# Mutating a minibinder against a sigma-70 region 4 protein

The target is an RNA polymerase sigma-70 region 4 domain-containing protein from Oscillospiraceae.

Target sequence: MTDTEFNAVKAFLSAYRYTELDLRVRRAELTRLTARKEALILEGNTDLLFHLEHAICAAKDAIRVLCTRQAEIEAAIDTVESAALREILTQHYICALDLKEIAERMHYSDRHMRRLHRKAIESVSLSAVSPFKKRGSSPRTLPLVKRI

Starting binder: SEEAEEFARLFRRARRRLRRLIRESGGEARLRYRRRLAQHSGELISLLEGLGFEDEEDDDFDEEDWDDFDEDMTADEAFYALILVVRYIDAVEQ

A model of the two together, with the target as the first chain:
Amino acid sequence: MTDTEFNAVKAFLSAYRYTELDLRVRRAELTRLTARKEALILEGNTDLLFHLEHAICAAKDAIRVLCTRQAEIEAAIDTVESAALREILTQHYICALDLKEIAERMHYSDRHMRRLHRKAIESVSLSAVSPFKKRGSSPRTLPLVKRI
Amino acid sequence: SEEAEEFARLFRRARRRLRRLIRESGGEARLRYRRRLAQHSGELISLLEGLGFEDEEDDDFDEEDWDDFDEDMTADEAFYALILVVRYIDAVEQ
Repeated sequence: MTDTEFNAVKAFLSAYRYTELDLRVRRAELTRLTARKEALILEGNTDLLFHLEHAICAAKDAIRVLCTRQAEIEAAIDTVESAALREILTQHYICALDLKEIAERMHYSDRHMRRLHRKAIESVSLSAVSPFKKRGSSPRTLPLVKRI
Repeated sequence: SEEAEEFARLFRRARRRLRRLIRESGGEARLRYRRRLAQHSGELISLLEGLGFEDEEDDDFDEEDWDDFDEDMTADEAFYALILVVRYIDAVEQ
């Protein structure tokens, strides 16, 4: 595997932690918007309801996209046949544990853990879950590098 | 809270990474990063202006940690993290 391919897979897996945090933000926004809608209805103030309903729908759509992204990353980890390598990827990218801590738990040297981590990334098959590759194909997808 | 602490750690990691990237790339990178954040908030621009200083440092010596995934945070990931922090604060404090 080339360094470019390795870095692409690593970046794809690394997005999980940011997607998880983005979901927390989006759910907090949806809660706030929903409470505001209910307050406006109780007050009989309908001037902003149409725009508020649009914002609520947009938040729900963003949540669906982010959940789909997480499922794609989880499926990519599941393509790794070695259970030990899958566990390393899960603990590091999904559970957000440092590789050093994982190595301590598994009684691996630092050098051995780095080799296993590289081997784990090289074992991921993105072709089996091709929509999750970094394609920039949908503006509604929330990639880390989209135009900010 | 625990969630707020998680976002605070994210902010510090992103700030540290951008400061390092700007130091290594010079003023041209600083202008690129400033333009990318201008679309989101003046608060983020103010935070980025502070990244040119080496004032308090933080734990710039993360190199002693053999795990360098925070060190491998790309500029794009750092910008995304900063944006998430601002949006989190807006969503929770409203």

All structures and binding effects here are computed, not measured.

## Variant 1

The binder receives glutamate in place of His40, alanine in place of Val86 and glutamine in place of Glu93. It is predicted to bind better and becomes the baseline for further mutations. Position 40 loses its contact with target Ile148, while the other two have no steady partner before or after. The binder shifts, and its Arg87 loses a salt bridge to target Asp22. These losses do not explain the gain.

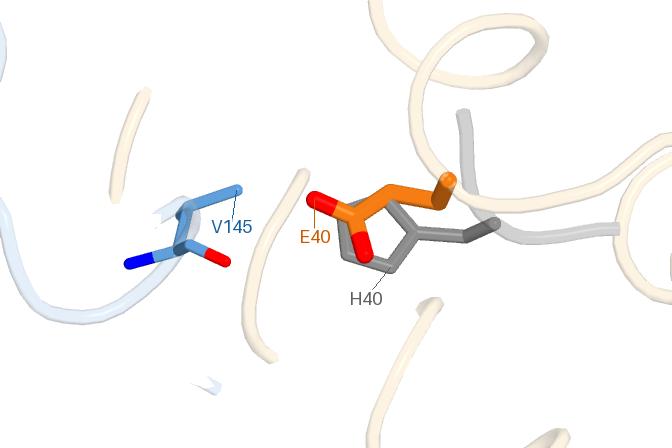
Glutamate (orange) in place of His40 (gray) near target Val145 (blue), with the old binder overlaid on the new pose. In every panel, a dashed line is a polar contact in that particular model; the text goes by what most predictions agree on, which may be fewer bonds.

## Variant 2

With leucine in place of both Phe7 and Ile83, the predicted effect is strongly negative. Phe7 lay against target Leu21 and Val25, whereas Ile83 had no steady contact. The variant cannot be placed reliably, perhaps because that hydrophobic patch needs the larger ring.

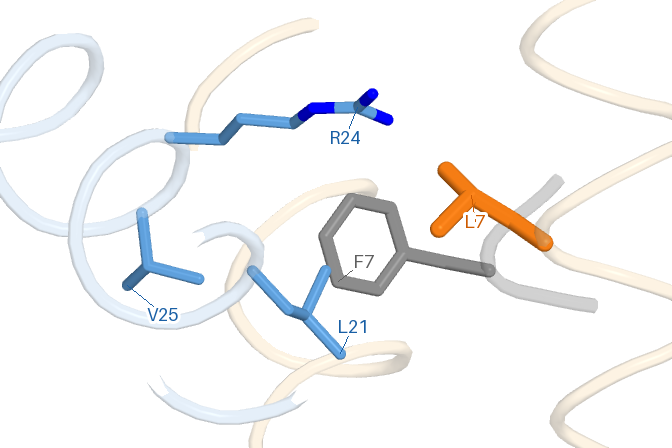
Leucine in place of Phe7, with target Leu21, Arg24 and Val25.

## Variant 3

Asparagine in place of Glu77 is computed to be highly favorable and joins the baseline. Both side chains, on helix 4, touch target Tyr18, but a shorter, neutral amide may suit the aromatic ring better. The binder shifts: its Phe69 reaches target Tyr18 and its Asp68 hydrogen-bonds to the backbone of target Leu99, while its Met73 and Tyr88 contacts fade.

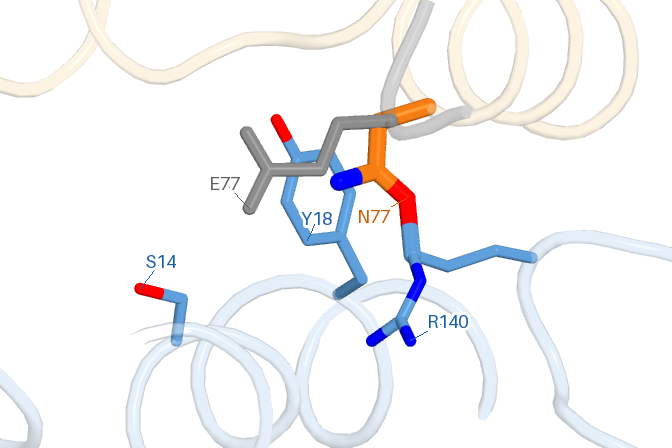
Asparagine in place of Glu77, with target Ser14, Tyr18 and Arg140.

## Variant 4

Glutamate in place of both Arg9 and Arg34, plus isoleucine in place of Leu84, leaves predicted binding about the same, so the baseline stays. Neither surface position holds a target contact. Position 84 keeps target Leu21 and Asp22 but trades Val25 for Tyr18. Binder Ala81 gains contact as Ala91 loses it, possibly an even exchange.

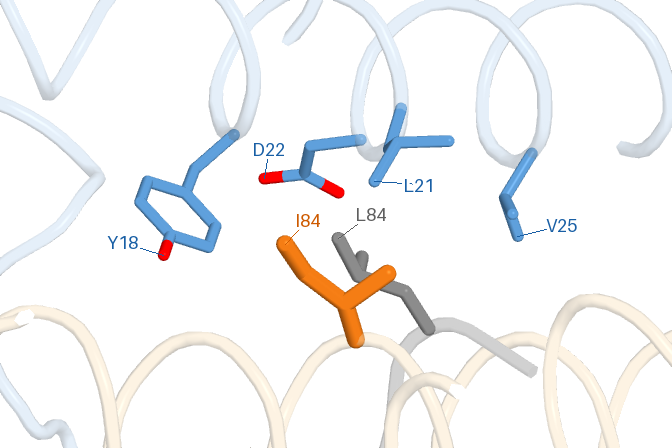
Isoleucine in place of Leu84, with target Tyr18, Leu21, Asp22 and Val25.

## Variant 5

With leucine in place of Phe69 and tryptophan in place of Arg87, this variant is expected to be a much weaker binder. Position 69 leaves target Tyr18 for His92, Tyr93 and Ala96. Tryptophan meets target Asp22, Arg26 and Leu144 but cannot keep arginine's salt bridge to target Glu29, a plausible cost.

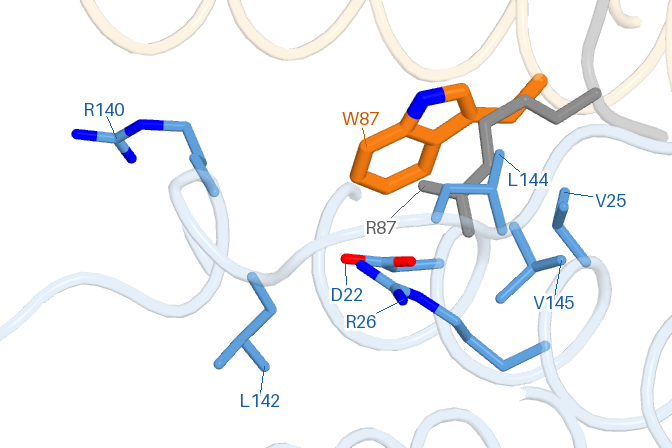
Tryptophan in place of Arg87, with target residues including Asp22, Arg26 and Leu144.

## Variant 6

Threonine in place of Ile45 and methionine in place of Ala81 are together computed to be unfavorable. Met81 gains contact with target Tyr18, and position 45 stays out of the interface. The contacts do not explain the loss; a polar threonine might disturb the binder's own packing.

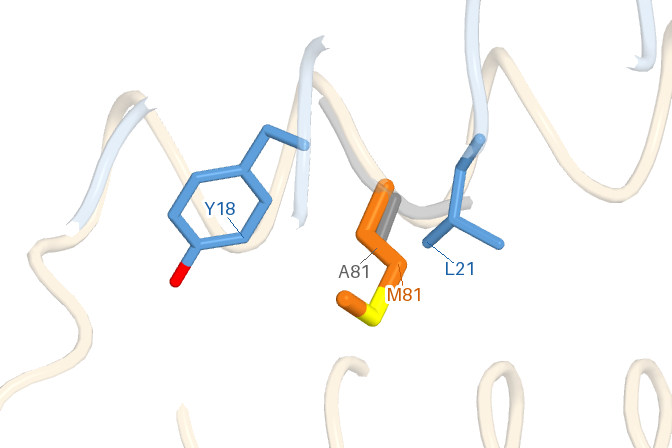
Methionine in place of Ala81, with target Tyr18 and Leu21.

## Variant 7

Aspartate in place of Tyr88 and threonine in place of Asp90 give a variant predicted to bind far worse. Its position on the target is uncertain. It removes Asp90's salt bridge to target Arg147 and puts a charge where Tyr88 grazed the target's hydrophobic Val25. Either could hurt.

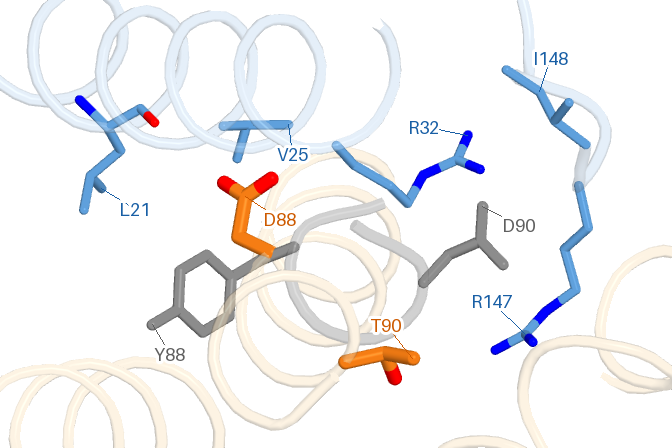
Aspartate in place of Tyr88 and threonine in place of Asp90, overlaid on the earlier pose near target Val25 and Arg147.

## Variant 8

This variant has isoleucine in place of Phe7, glutamate in place of Asp67 and phenylalanine in place of Tyr88. The predicted effect is strongly negative, and no reliable arrangement emerges. Phe7 touched target Leu21, Arg24 and Val25, Tyr88 brushed that valine, and Asp67 sat by target Asp98. Even conservative mutations can together unsettle a modelled interface.

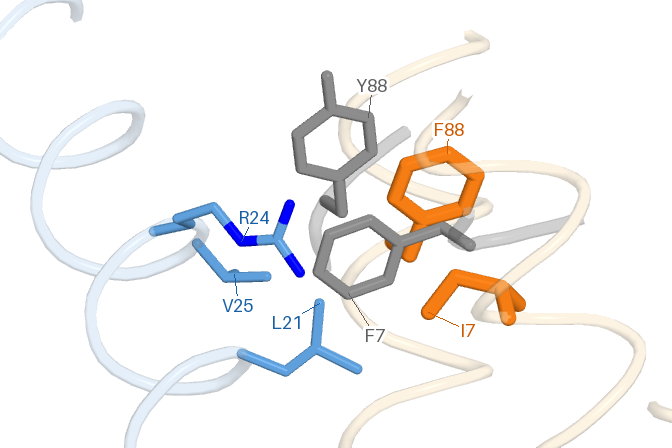
Isoleucine in place of Phe7 and phenylalanine in place of Tyr88, with target Leu21, Arg24 and Val25.

## Variant 9

With isoleucine in place of Leu84 and leucine in place of Ile89, the variant is expected to be a stronger binder, and both mutations carry forward. Ile84 again trades target Val25 for Tyr18, and binder Phe69 moves onto target His92 and Ala96. Position 89 has no steady partner. Since Ile84 brought no net gain in variant 4, its accompanying mutations probably matter.

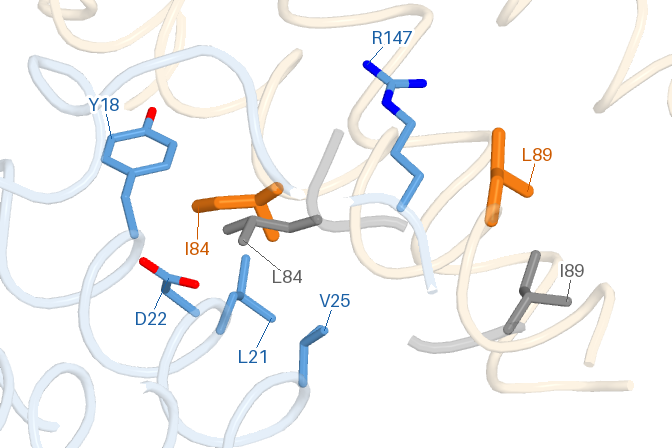
Isoleucine in place of Leu84 and leucine in place of Ile89, with target Tyr18, Leu21, Asp22, Val25 and Arg147.

## Variant 10

Isoleucine in place of Met73, with aspartate in place of Tyr88, is computed to be very unfavorable. The original residues only skimmed target Tyr18 and Val25, respectively. As in variant 7, the binder cannot be placed with confidence, suggesting that aspartate fits poorly at position 88.

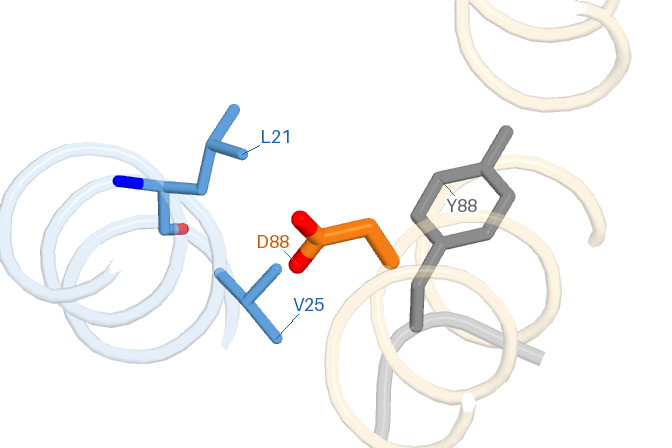
Aspartate in place of Tyr88, overlaid on the earlier pose near target Leu21 and Val25.

## Variant 11

Given glutamate in place of Asp67 and aspartate in place of Asn77, the design is predicted to bind much worse. Position 67 moves away from target Asp98, and position 77 nearly loses target Tyr18. This fits a preference for a neutral residue at 77, though the two effects are not separated.

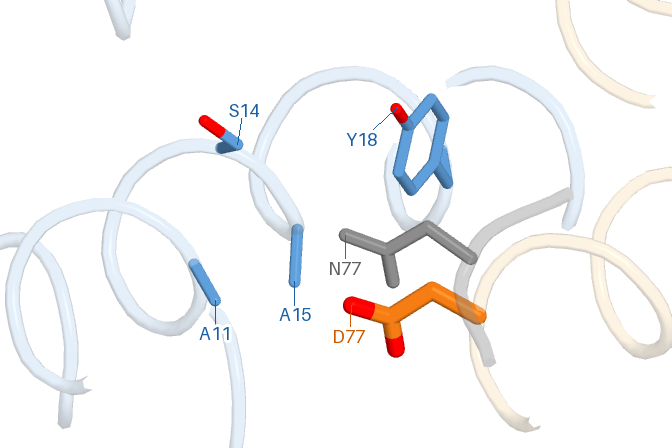
Aspartate in place of Asn77, with target Ala11, Ser14, Ala15 and Tyr18.

## Variant 12

For methionine in place of Ala86 and alanine in place of Tyr88, the predicted effect is strongly negative. Position 86 loses a faint contact with target Arg147, while 88 still grazes target Val25. Such small changes explain little; packing within the binder may suffer.

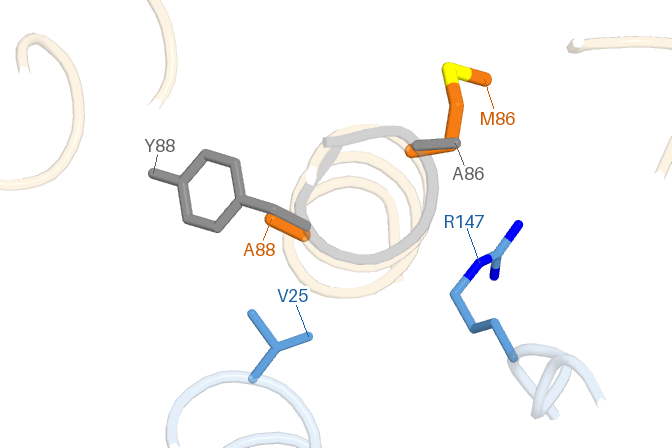
Alanine in place of Tyr88 and methionine in place of Ala86, with target Val25 and Arg147.

## Variant 13

Lysine in place of Phe7 and serine in place of Met73 are expected to make a far weaker binder. No dependable complex results. Polar side chains replace hydrophobic ones that rested on target Val25 and brushed target Tyr18, plausibly removing useful nonpolar contact.

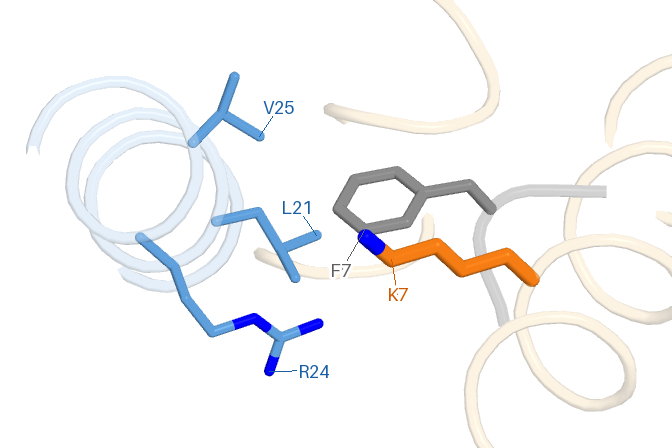
Lysine in place of Phe7, overlaid on the earlier pose near target Leu21, Arg24 and Val25.

## Variant 14

Glutamate in place of Asp67, now with isoleucine in place of Ala86, is computed to be highly unfavorable. Neither new residue holds a target contact. The binder shifts and its Phe69 leaves target His92 and Ala96, which may outweigh any relief from repulsion by target Asp98.

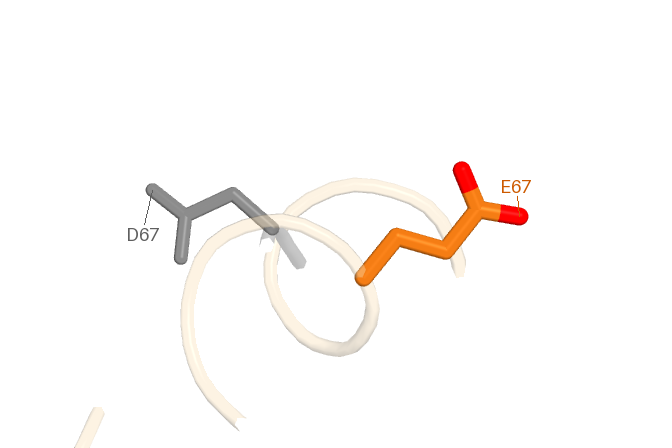
Glutamate in place of Asp67, with the old binder overlaid on the new pose and no target residue close enough to draw.

## Variant 15

With leucine in place of Phe69 and lysine in place of Tyr80, the variant is predicted to bind far worse. Tyr80 lay against target Tyr18 and hydrogen-bonded to target Asp22. Lysine does neither, despite a charge that could complement the aspartate. In the shifted complex, Leu69 retains only target His92.

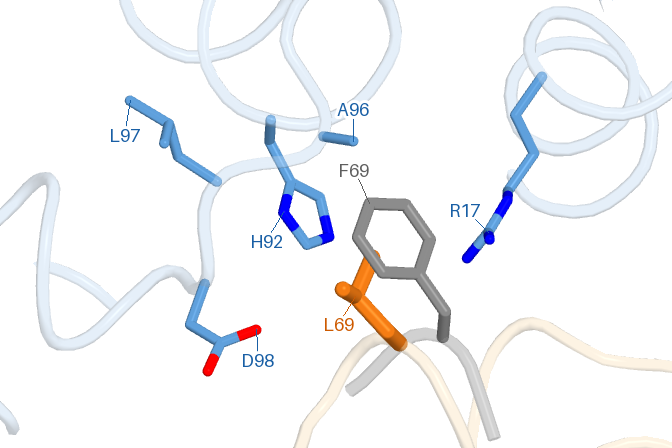
Leucine in place of Phe69, with target Arg17, His92, Ala96, Leu97 and Asp98.

## Variant 16

Glutamate in place of Asn77 and leucine in place of Ile84 restore two starting residues. The predicted effect is strongly negative. Both still touch target Tyr18, but position 84 loses target Leu21, and binder Phe69 slips off target His92 and Ala96. Variant 3 suggests that the glutamate contributes to the loss.

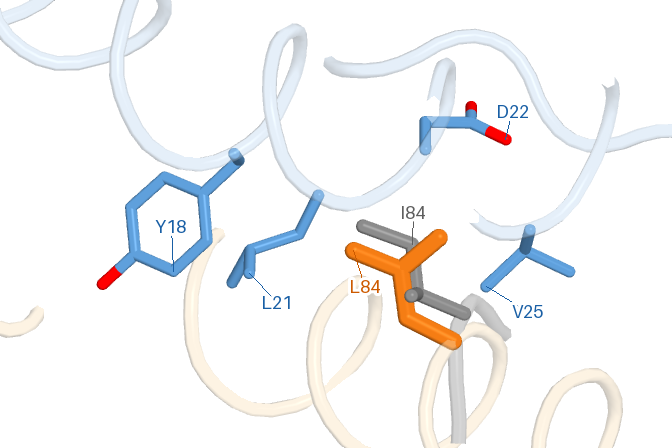
Leucine in place of Ile84, with target Tyr18, Leu21, Asp22 and Val25.

## Variant 17

Leucine in place of Phe69 and glutamate in place of Ile83 are together computed to be favorable, and both are kept. Leu69 retains target Arg17, His92 and Ala96 and adds Tyr93, while Glu83 just reaches target Thr141. Binder Asp67 and Asp70 gain salt bridges to target Arg17, though binder Arg87 loses one to target Asp22. Leucine is thus tolerated here, suggesting that its companion mutations drove the losses in variants 5 and 15.

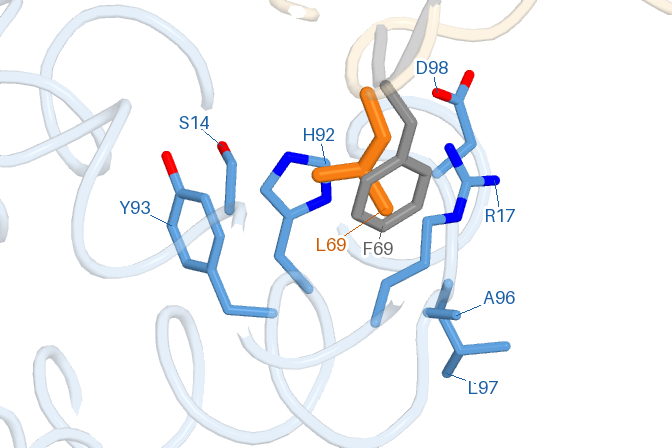
Leucine in place of Phe69, with target residues including Arg17, His92, Tyr93 and Ala96.

## What the predictions favor

Variant 17 is the best design overall, with a confidently modelled interface, and is predicted to bind far better than the start. It carries Glu40, Leu69, Asn77, Glu83, Ile84, Ala86, Leu89 and Gln93.

Final binder: SEEAEEFARLFRRARRRLRRLIRESGGEARLRYRRRLAQESGELISLLEGLGFEDEEDDDFDEEDWDDLDEDMTADNAFYALEIVARYLDAVQQ

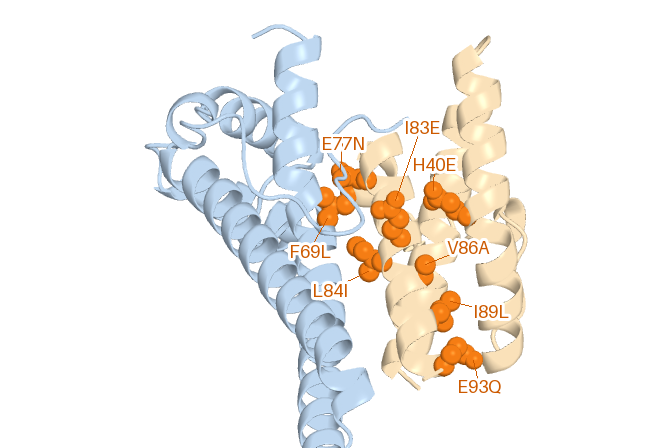
The final complex, with the target pale blue, the binder pale orange and side chains that differ from the start as orange spheres.

The predictions favor surrounding target Tyr18 with uncharged side chains: binder Met73, Asn77, Tyr80, Ala81 and Ile84. Asn77 has the clearest support, as the only mutation tested alone. The target's Leu21 and Val25 suit hydrophobic or aromatic cover from binder Phe7, Leu10, Ile84 and Tyr88, and the patch around target His92 and Ala96 suits leucine at binder position 69.

Around this core, the favored design pairs opposite charges. Binder Glu3 and Glu6 meet target Arg24, binder Asp67 and Asp70 meet target Arg17, binder Asp72 meets target Lys10, and binder Arg87 meets target Glu29.

On the binder, the predictions disfavor an acid at 77. Less certainly, because the mutations came in combination, they also disfavor glutamate at 67, bulky residues at 86, and replacing Phe7, Tyr80, Arg87 or Tyr88.